# Side-chain swaps in a nanobody against RegA

The target is the photosynthetic apparatus regulatory protein RegA from Fundidesulfovibrio.

Target sequence: MQQEPIELLVVDDETPVRLSLAAYLEDEGFRVRTAESAEQAISSATEHPPVLAVVDLRLPGMDGASLILELAKRLPGMKFLIHTGSTKFSLSDDLKSAGLDDSQVFFKPVLDMGDMAAKILQLVQGPTR

Starting nanobody, numbered sequentially: QVQLVESGGGSVQAGGSLRLSCAASGNTSSIRAMGWFRQGPGKEREGVASINTRGGRTYYTDSVKGRFTISQDNAKNTIYLQMNSLKPEDTAMYFCAGSSYGARLLDFPNYVAYWGRGTQVTVSS

In silico complex, binder last:
Amino acid sequence: MQQEPIELLVVDDETPVRLSLAAYLEDEGFRVRTAESAEQAISSATEHPPVLAVVDLRLPGMDGASLILELAKRLPGMKFLIHTGSTKFSLSDDLKSAGLDDSQVFFKPVLDMGDMAAKILQLVQGPTR
Amino acid sequence: QVQLVESGGGSVQAGGSLRLSCAASGNTSSIRAMGWFRQGPGKEREGVASINTRGGRTYYTDSVKGRFTISQDNAKNTIYLQMNSLKPEDTAMYFCAGSSYGARLLDFPNYVAYWGRGTQVTVSS
Repeated sequence: MQQEPIELLVVDDETPVRLSLAAYLEDEGFRVRTAESAEQAISSATEHPPVLAVVDLRLPGMDGASLILELAKRLPGMKFLIHTGSTKFSLSDDLKSAGLDDSQVFFKPVLDMGDMAAKILQLVQGPTR
Repeated sequence: QVQLVESGGGSVQAGGSLRLSCAASGNTSSIRAMGWFRQGPGKEREGVASINTRGGRTYYTDSVKGRFTISQDNAKNTIYLQMNSLKPEDTAMYFCAGSSYGARLLDFPNYVAYWGRGTQVTVSS
């Protein structure tokens, strides 16, 4: 029996990071689209909603936190992970109200990407085995 | 965690060759790329060569292309760096590096998840 792959959106303005993360997640069996800006991410997600986005906080123009809040408003039920190099980042009340918790924050560099893949499955399909 | 252990360093005359090895142990499934950095006297640590553990795609810094070859033995979780036509400017401490990201990012030390202790390579004139 063939299942449709879980569709993800990876948003990061650093091309090597964006492509490396997308390649990893594709190897894990996800279908991955990418965006290099918040505006591109909104356009892509609105046209074809992914089930989850992995979002870098530092983006040109609208930052990643604002992007998450905007997408959560437009596409209720969409899930998020944060992938950030900002070691002093903590979740705002707005992001917590949108349903994110600390386990959805991955600081660069991620030591084991399996943790990210497992969290994605947990958020989208419930606890992975 | 992951441990990386280098071997094969030493002293050689210019024009000579050396082969470095780096064996990974521990939670090696977390590693998607391995590679080599080097740090010469008074210089910042720089990427030298890297390889994806799946598919074997390689990347090299321009100064070593054609002279150095990175390879892997996945059954042994080991990478190698064959260094030919060595020059005095290749003198450096060579560090094995492992990453959960792809080999393209092993040009940047801030994406390295695991470091080896290093092995010295000295090339005399």

All structures and binding outcomes described here are computed predictions, not measurements.

## Tyr101→Asn/Ala113→Pro/Tyr114→Gln

The CDR3 variant Tyr101→Asn/Ala113→Pro/Tyr114→Gln is expected to reduce affinity relative to the starting nanobody, which remains the template (the best design so far). In the template, binder Tyr101 lies against target His83, Pro109, Val110 and Met113, hydrogen bonding to His83 and the Val110 backbone. Binder Ala113 rests on target Leu111, which binder Tyr114 grazes. The variant has no reliable pose. Asparagine may be too small to replace the ring, although any of the swaps could contribute.

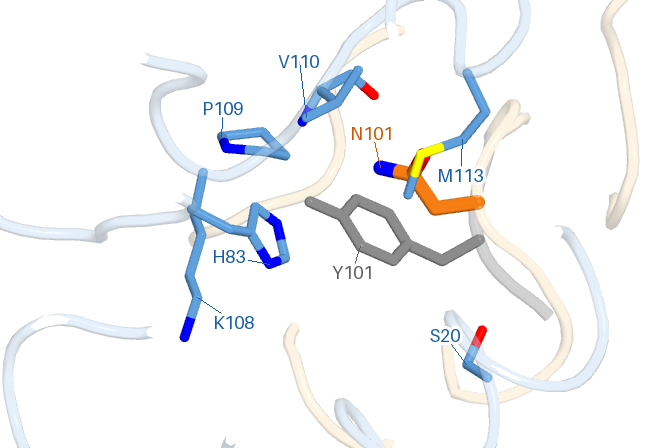
Tyr101→Asn on the template's pose, with the old side chain gray, the new one orange and target residues, including His83 and Val110, blue. Only one of the repeated predictions is pictured each time, with dashes for its possible hydrogen bonds; only those that persist from model to model count as bonds in the text.

## Tyr101→Lys/Leu105→Val/Tyr114→Val

Reduced affinity is also expected for Tyr101→Lys/Leu105→Val/Tyr114→Val, so the template stands. No convincing complex emerges. Lysine would bring a charge into the largely nonpolar surroundings of binder Tyr101, while valine may fall short of target Pro16 and Val17, which binder Leu105 reaches.

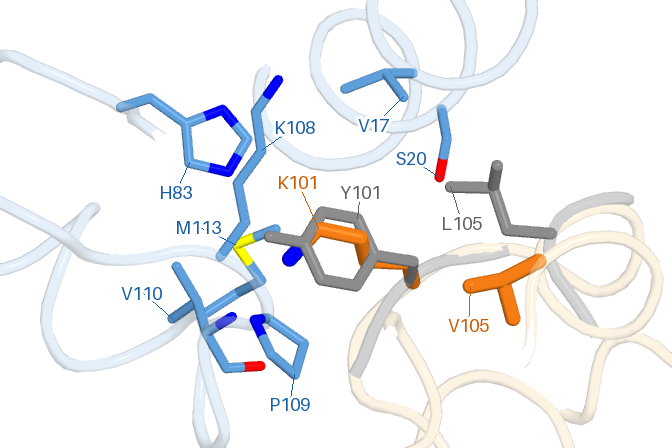
Tyr101→Lys/Leu105→Val on the template's pose, with target Val17, His83 and Met113.

## Ser100→Ala/Tyr101→Val/Tyr114→Phe

Ser100→Ala/Tyr101→Val/Tyr114→Phe is expected to reduce affinity and is dropped. Its placement is uncertain, but alanine lacks the hydroxyl with which binder Ser100 can bond to the backbone of target Val110. Every variant so far replaces both binder Tyr101 and Tyr114, and the richer contacts of Tyr101 make it the likelier loss.

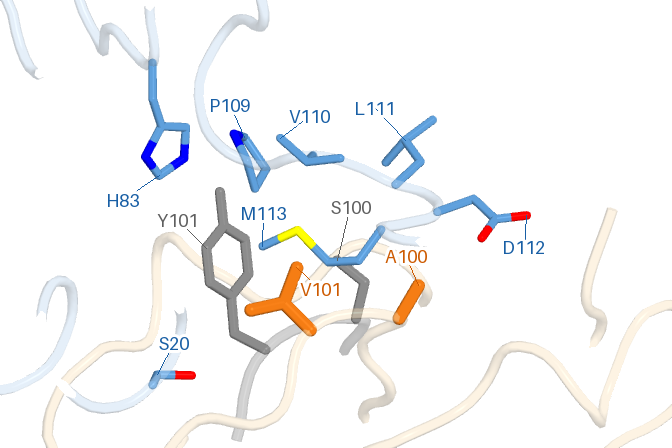
Ser100→Ala/Tyr101→Val on the template's pose, with target His83, Val110 and Met113.

## Ser30→Arg/Leu105→Ile

With Ser30→Arg/Leu105→Ile, predicted affinity falls, and the template is unchanged. Binder Ser30, in CDR1, sits against target Asp112, and binder Leu105 against a target helix at Pro16 and Val17. Isoleucine's earlier branching might fit poorly there, but without a dependable pose neither swap can be singled out.

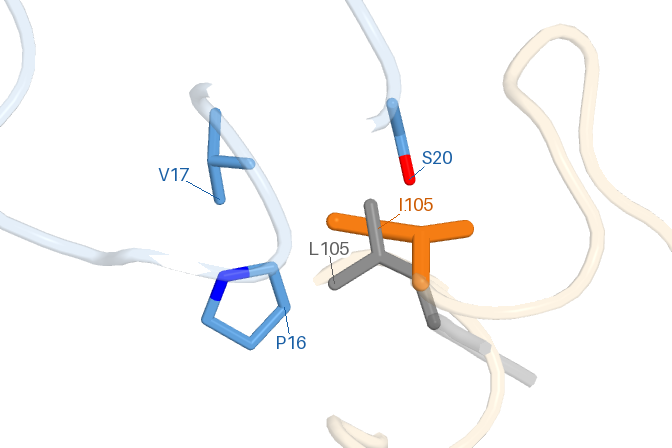
Leu105→Ile beside target Pro16, Val17 and Ser20.

## Ser30→Thr/Leu105→Met/Tyr111→Arg

Ser30→Thr/Leu105→Met/Tyr111→Arg is expected to reduce affinity and is set aside. Binder Tyr111, in CDR3, hydrogen bonds to target Glu14 and leans on target Val17 and Lys108. Arginine might be repelled by that lysine, though the variant yields no trustworthy pose to confirm this.

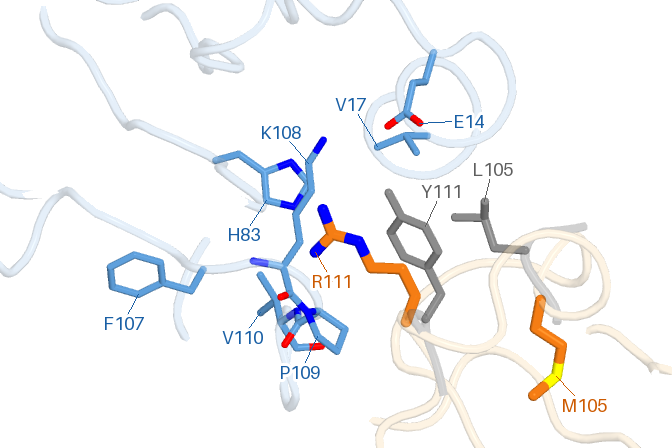
Leu105→Met/Tyr111→Arg on the template's pose, with target Glu14, Val17 and Lys108.

## Phe108→Tyr/Asn110→Glu

The CDR3 pair Phe108→Tyr/Asn110→Glu is expected to enhance affinity, and this variant becomes the template. Binder position 108 has no lasting target contact with either ring, and binder position 110 only brushes target Pro109 before and after. The swaps add a hydroxyl and a negative charge, but the contacts do not explain the gain.

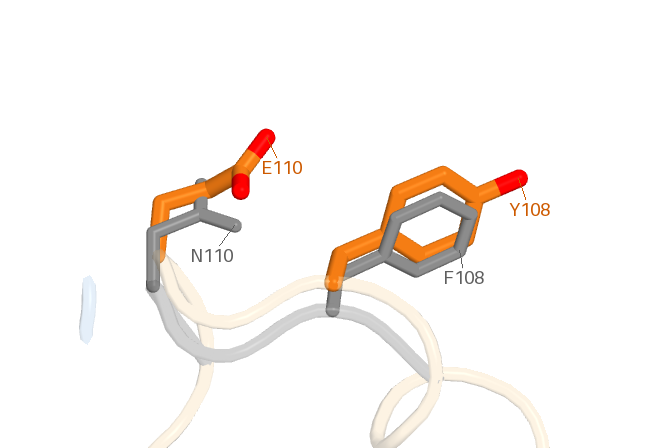
Phe108→Tyr/Asn110→Glu, with no target residue near enough to draw.

## Ser100→Gly/Tyr111→Ile

A large reduction in affinity is expected from Ser100→Gly/Tyr111→Ile, which is not kept. The variant cannot be placed with confidence. Glycine removes the hydroxyl of binder Ser100 and may loosen CDR3, while isoleucine cannot reproduce the tyrosine's hydrogen bond to target Glu14.

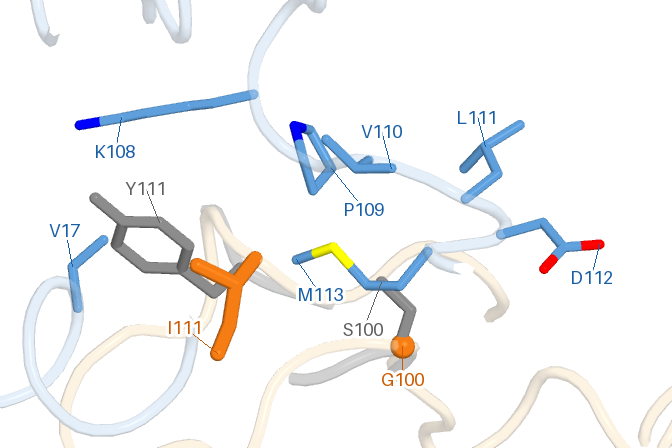
Ser100→Gly/Tyr111→Ile on the template's pose, with target Val17, Lys108 and Val110.

## Pro109→Glu/Tyr111→Ile/Val112→Ile

Pro109→Glu/Tyr111→Ile/Val112→Ile is expected to enhance affinity and gives the new template. Binder Ile111 keeps a nonpolar contact with target Val17 but gives up Glu14 and Lys108. Binder positions 109 and 112 still make little or no contact.

Elsewhere, binder Ser100 gains a hydrogen bond to the target Met113 backbone, binder Tyr101 reaches target Leu21, and binder Gly102 bonds backbone to backbone with target Ser20. Binder Leu105 leaves target Pro16 and Val17. The benefit may come from this resettling of the loop. Since Ile111 is tolerated here, Ser100→Gly is the likelier cause of the preceding loss.

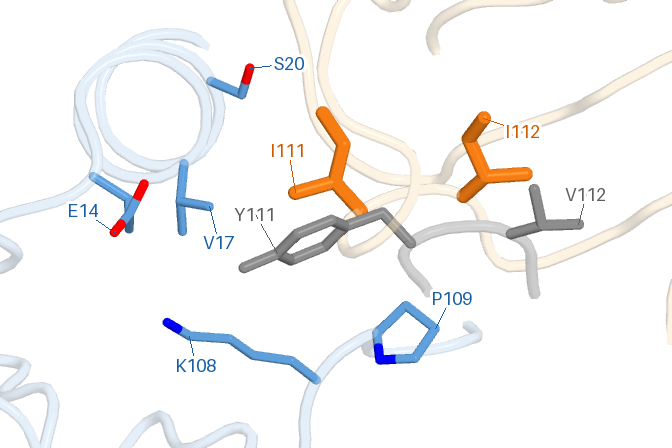
Tyr111→Ile/Val112→Ile with target Glu14, Val17, Lys108 and Pro109.

## Ser100→Gly/Ala103→Val/Leu106→Gly/Glu109→Pro

Affinity is expected to drop sharply with Ser100→Gly/Ala103→Val/Leu106→Gly/Glu109→Pro, so the template holds. Binder Gly100 loses the serine's hydrogen bonds to the backbone of target Val110 and Met113. Binder position 103 moves from target Ser20 to Pro16, while binder positions 106 and 109 still lack stable contacts.

Binder Tyr101 picks up target Val17 but loses its packing against Ser20, Leu21 and Val110. New salt bridges from binder Arg32 and Arg54 to target Asp27 apparently cannot compensate. Ser100 may help seat its aromatic neighbor, although four simultaneous swaps leave this unproven.

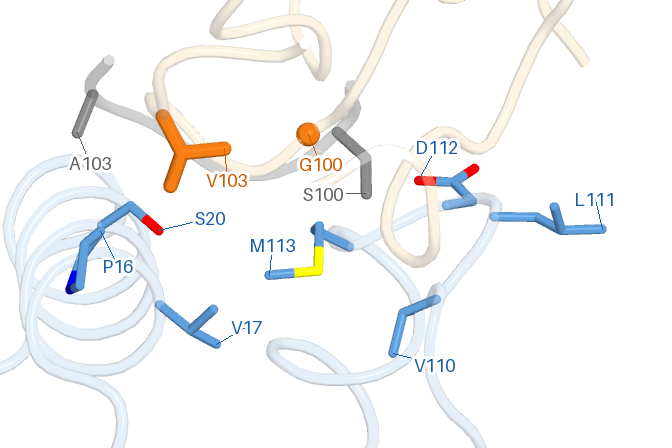
Ser100→Gly/Ala103→Val with target Pro16, Ser20, Val110 and Met113.

## Ser30→Thr/Ile31→Leu/Tyr108→Ser/Ile111→Gln

Enhanced affinity is expected for Ser30→Thr/Ile31→Leu/Tyr108→Ser/Ile111→Gln, and all four swaps enter the template. Binder Gln111, with its polar amide, trades contact with target Val17 for a hydrogen bond to Ser20. Binder Tyr108 by now covers target Glu14, Pro16 and Val17, of which the smaller serine retains only Pro16. Binder Thr30 stays against target Asp112, and binder position 31 remains without a steady partner.

Binder Arg104 gains a backbone hydrogen bond to target Ser20, and binder Asp107 and Glu110 settle on target Pro16 and Val17, respectively. These additions along the helix may outweigh the lost hydrogen bond between binder Asn27 and target Asp112.

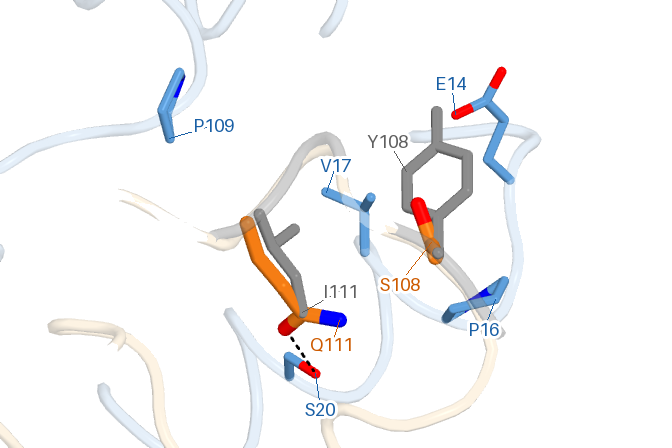
Tyr108→Ser/Ile111→Gln with target Glu14, Pro16, Val17 and Ser20.

## Leu105→Phe

On its own, Leu105→Phe is expected to reduce affinity, so leucine stays. Neither side chain touches the target consistently. Yet binder Arg54 loses a salt bridge to target Glu28, and binder Ser100 loses both its packing against target Asp112 and its bond to the Met113 backbone. The bulkier ring may act indirectly by shifting CDR3.

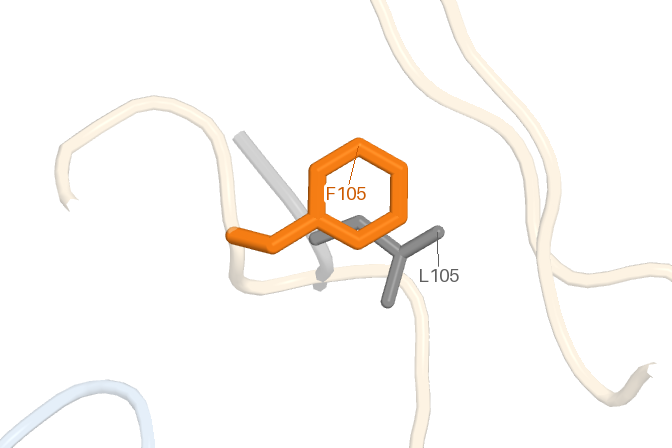
Leu105→Phe, with no target residue close enough to show.

## Ser100→Lys

Ser100→Lys is expected to reduce affinity greatly and is discarded. Binder Ser100 nestles against target Asp112 and Met113 while bonding to the Val110 and Met113 backbone. With lysine, no credible pose is found. The site probably lacks room for a long side chain, however attractive the nearby negative charge.

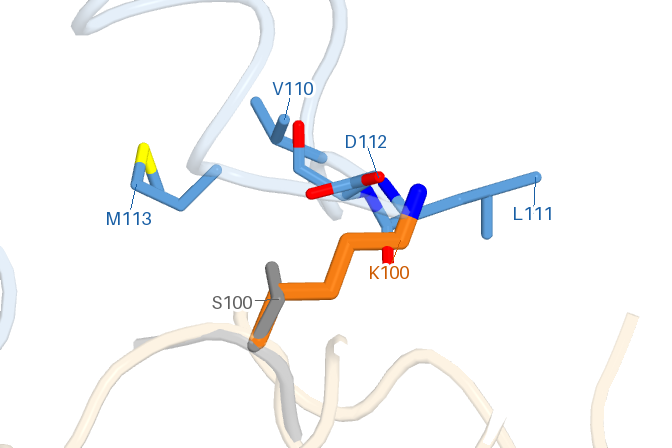
Ser100→Lys on the template's pose, with target Val110, Asp112 and Met113.

## Tyr101→Phe/Ala103→Tyr/Tyr114→Asp

For Tyr101→Phe/Ala103→Tyr/Tyr114→Asp, the expected loss of affinity is large, and the template is retained. The pose is unresolved, and each swap offers a possible cause. Phenylalanine lacks the hydroxyl for bonding to target His83. Tyrosine may crowd target Leu19, Ser20 and Ala23, which binder Ala103 only skims. Aspartate may be too short to keep binder Tyr114's hydrogen bond to the target Leu111 backbone.

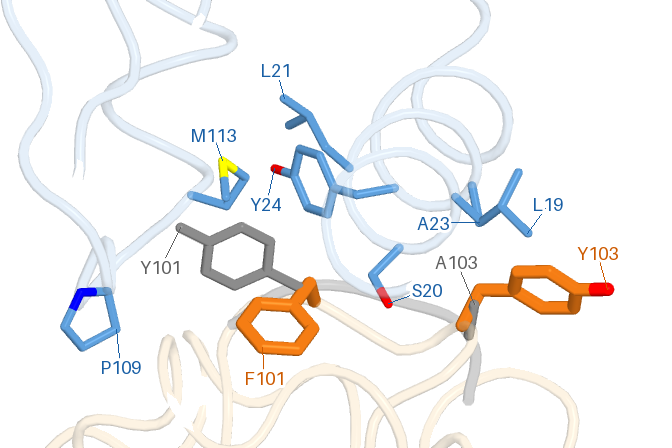
Tyr101→Phe/Ala103→Tyr on the template's pose, with target Ser20, Ala23 and Met113.

## Thr30→Arg

The single swap Thr30→Arg is expected to enhance affinity and joins the template. Arginine preserves the packing against target Asp112 and adds a salt bridge to it. That charge pair plausibly explains the gain, even though binder Ser100 loses its bond to the target Val110 backbone. The earlier loss with Ser30→Arg/Leu105→Ile may therefore reflect the isoleucine or the different template.

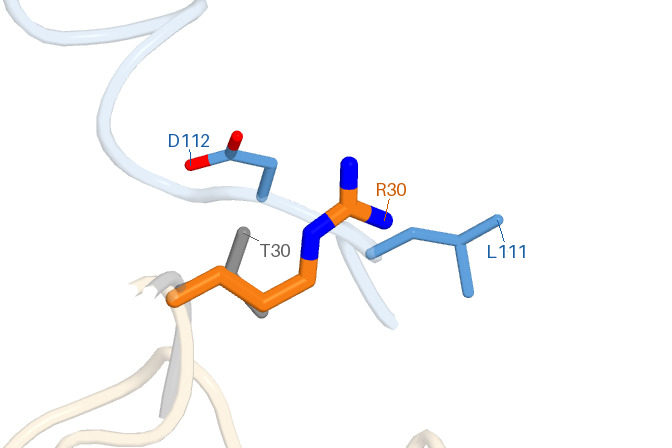
Thr30→Arg beside target Leu111 and Asp112.

## Arg30→Lys/Ser100→Lys/Asp107→Glu

Arg30→Lys/Ser100→Lys/Asp107→Glu is expected to reduce affinity steeply and is not adopted. No reliable complex results. Binder Arg30, paired with target Asp112, and binder Asp107, resting on target Pro16, both receive replacements of like charge. Suspicion falls mainly on Ser100→Lys, which is strongly unfavorable alone.

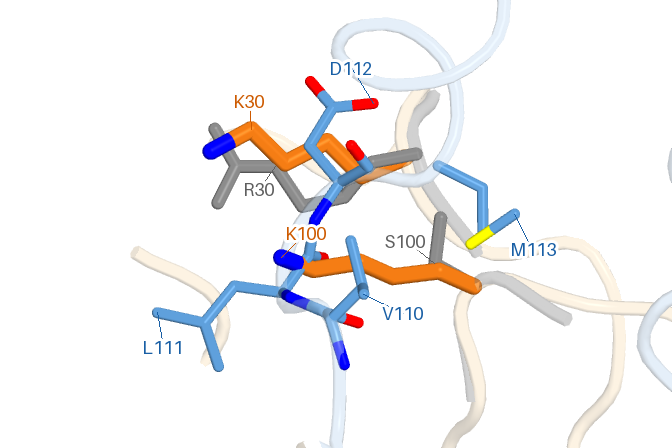
Arg30→Lys/Ser100→Lys on the template's pose, with target Val110, Asp112 and Met113.

## What RegA wants from a binder

The best design is the template that follows Thr30→Arg, with predicted affinity far above that of the starting nanobody. It carries Ser30→Arg/Ile31→Leu/Phe108→Ser/Pro109→Glu/Asn110→Glu/Tyr111→Gln/Val112→Ile.

Final sequence: QVQLVESGGGSVQAGGSLRLSCAASGNTSRLRAMGWFRQGPGKEREGVASINTRGGRTYYTDSVKGRFTISQDNAKNTIYLQMNSLKPEDTAMYFCAGSSYGARLLDSEEQIAYWGRGTQVTVSS

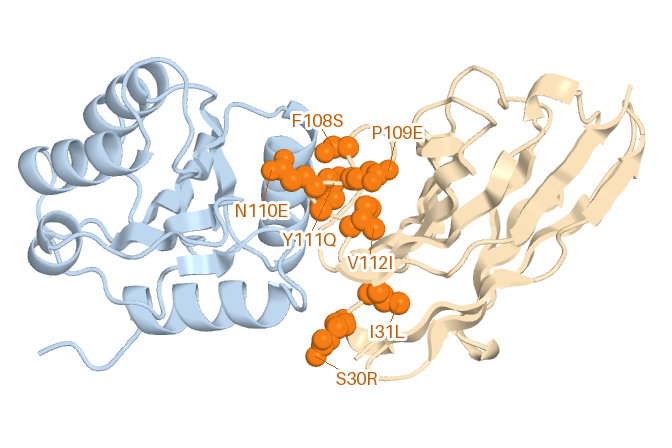
The final complex, with the target pale blue, the binder pale orange and side chains that differ from the start as orange spheres.

The predictions favor a CDR3 built around a small hydrogen-bonding serine at binder position 100 and a tyrosine at 101, whose ring lies among target Leu21, His83, Pro109, Val110 and Met113. Binder Gly102, Arg104 and Gln111 supply hydrogen bonds to target Ser20, while binder Ala113 and Tyr114 cover target Leu111.

Around this core, the favored design matches charges: binder Arg30 with target Asp112, binder Arg32 and Arg54 with target Glu28, and binder Glu110 with target Lys108. Of these, only Arg30 is tested alone.

The predictions disfavor lysine at binder position 100 and phenylalanine at 105. Shrinking Ser100 or replacing Tyr101 also appears costly, though that evidence comes only from combined swaps.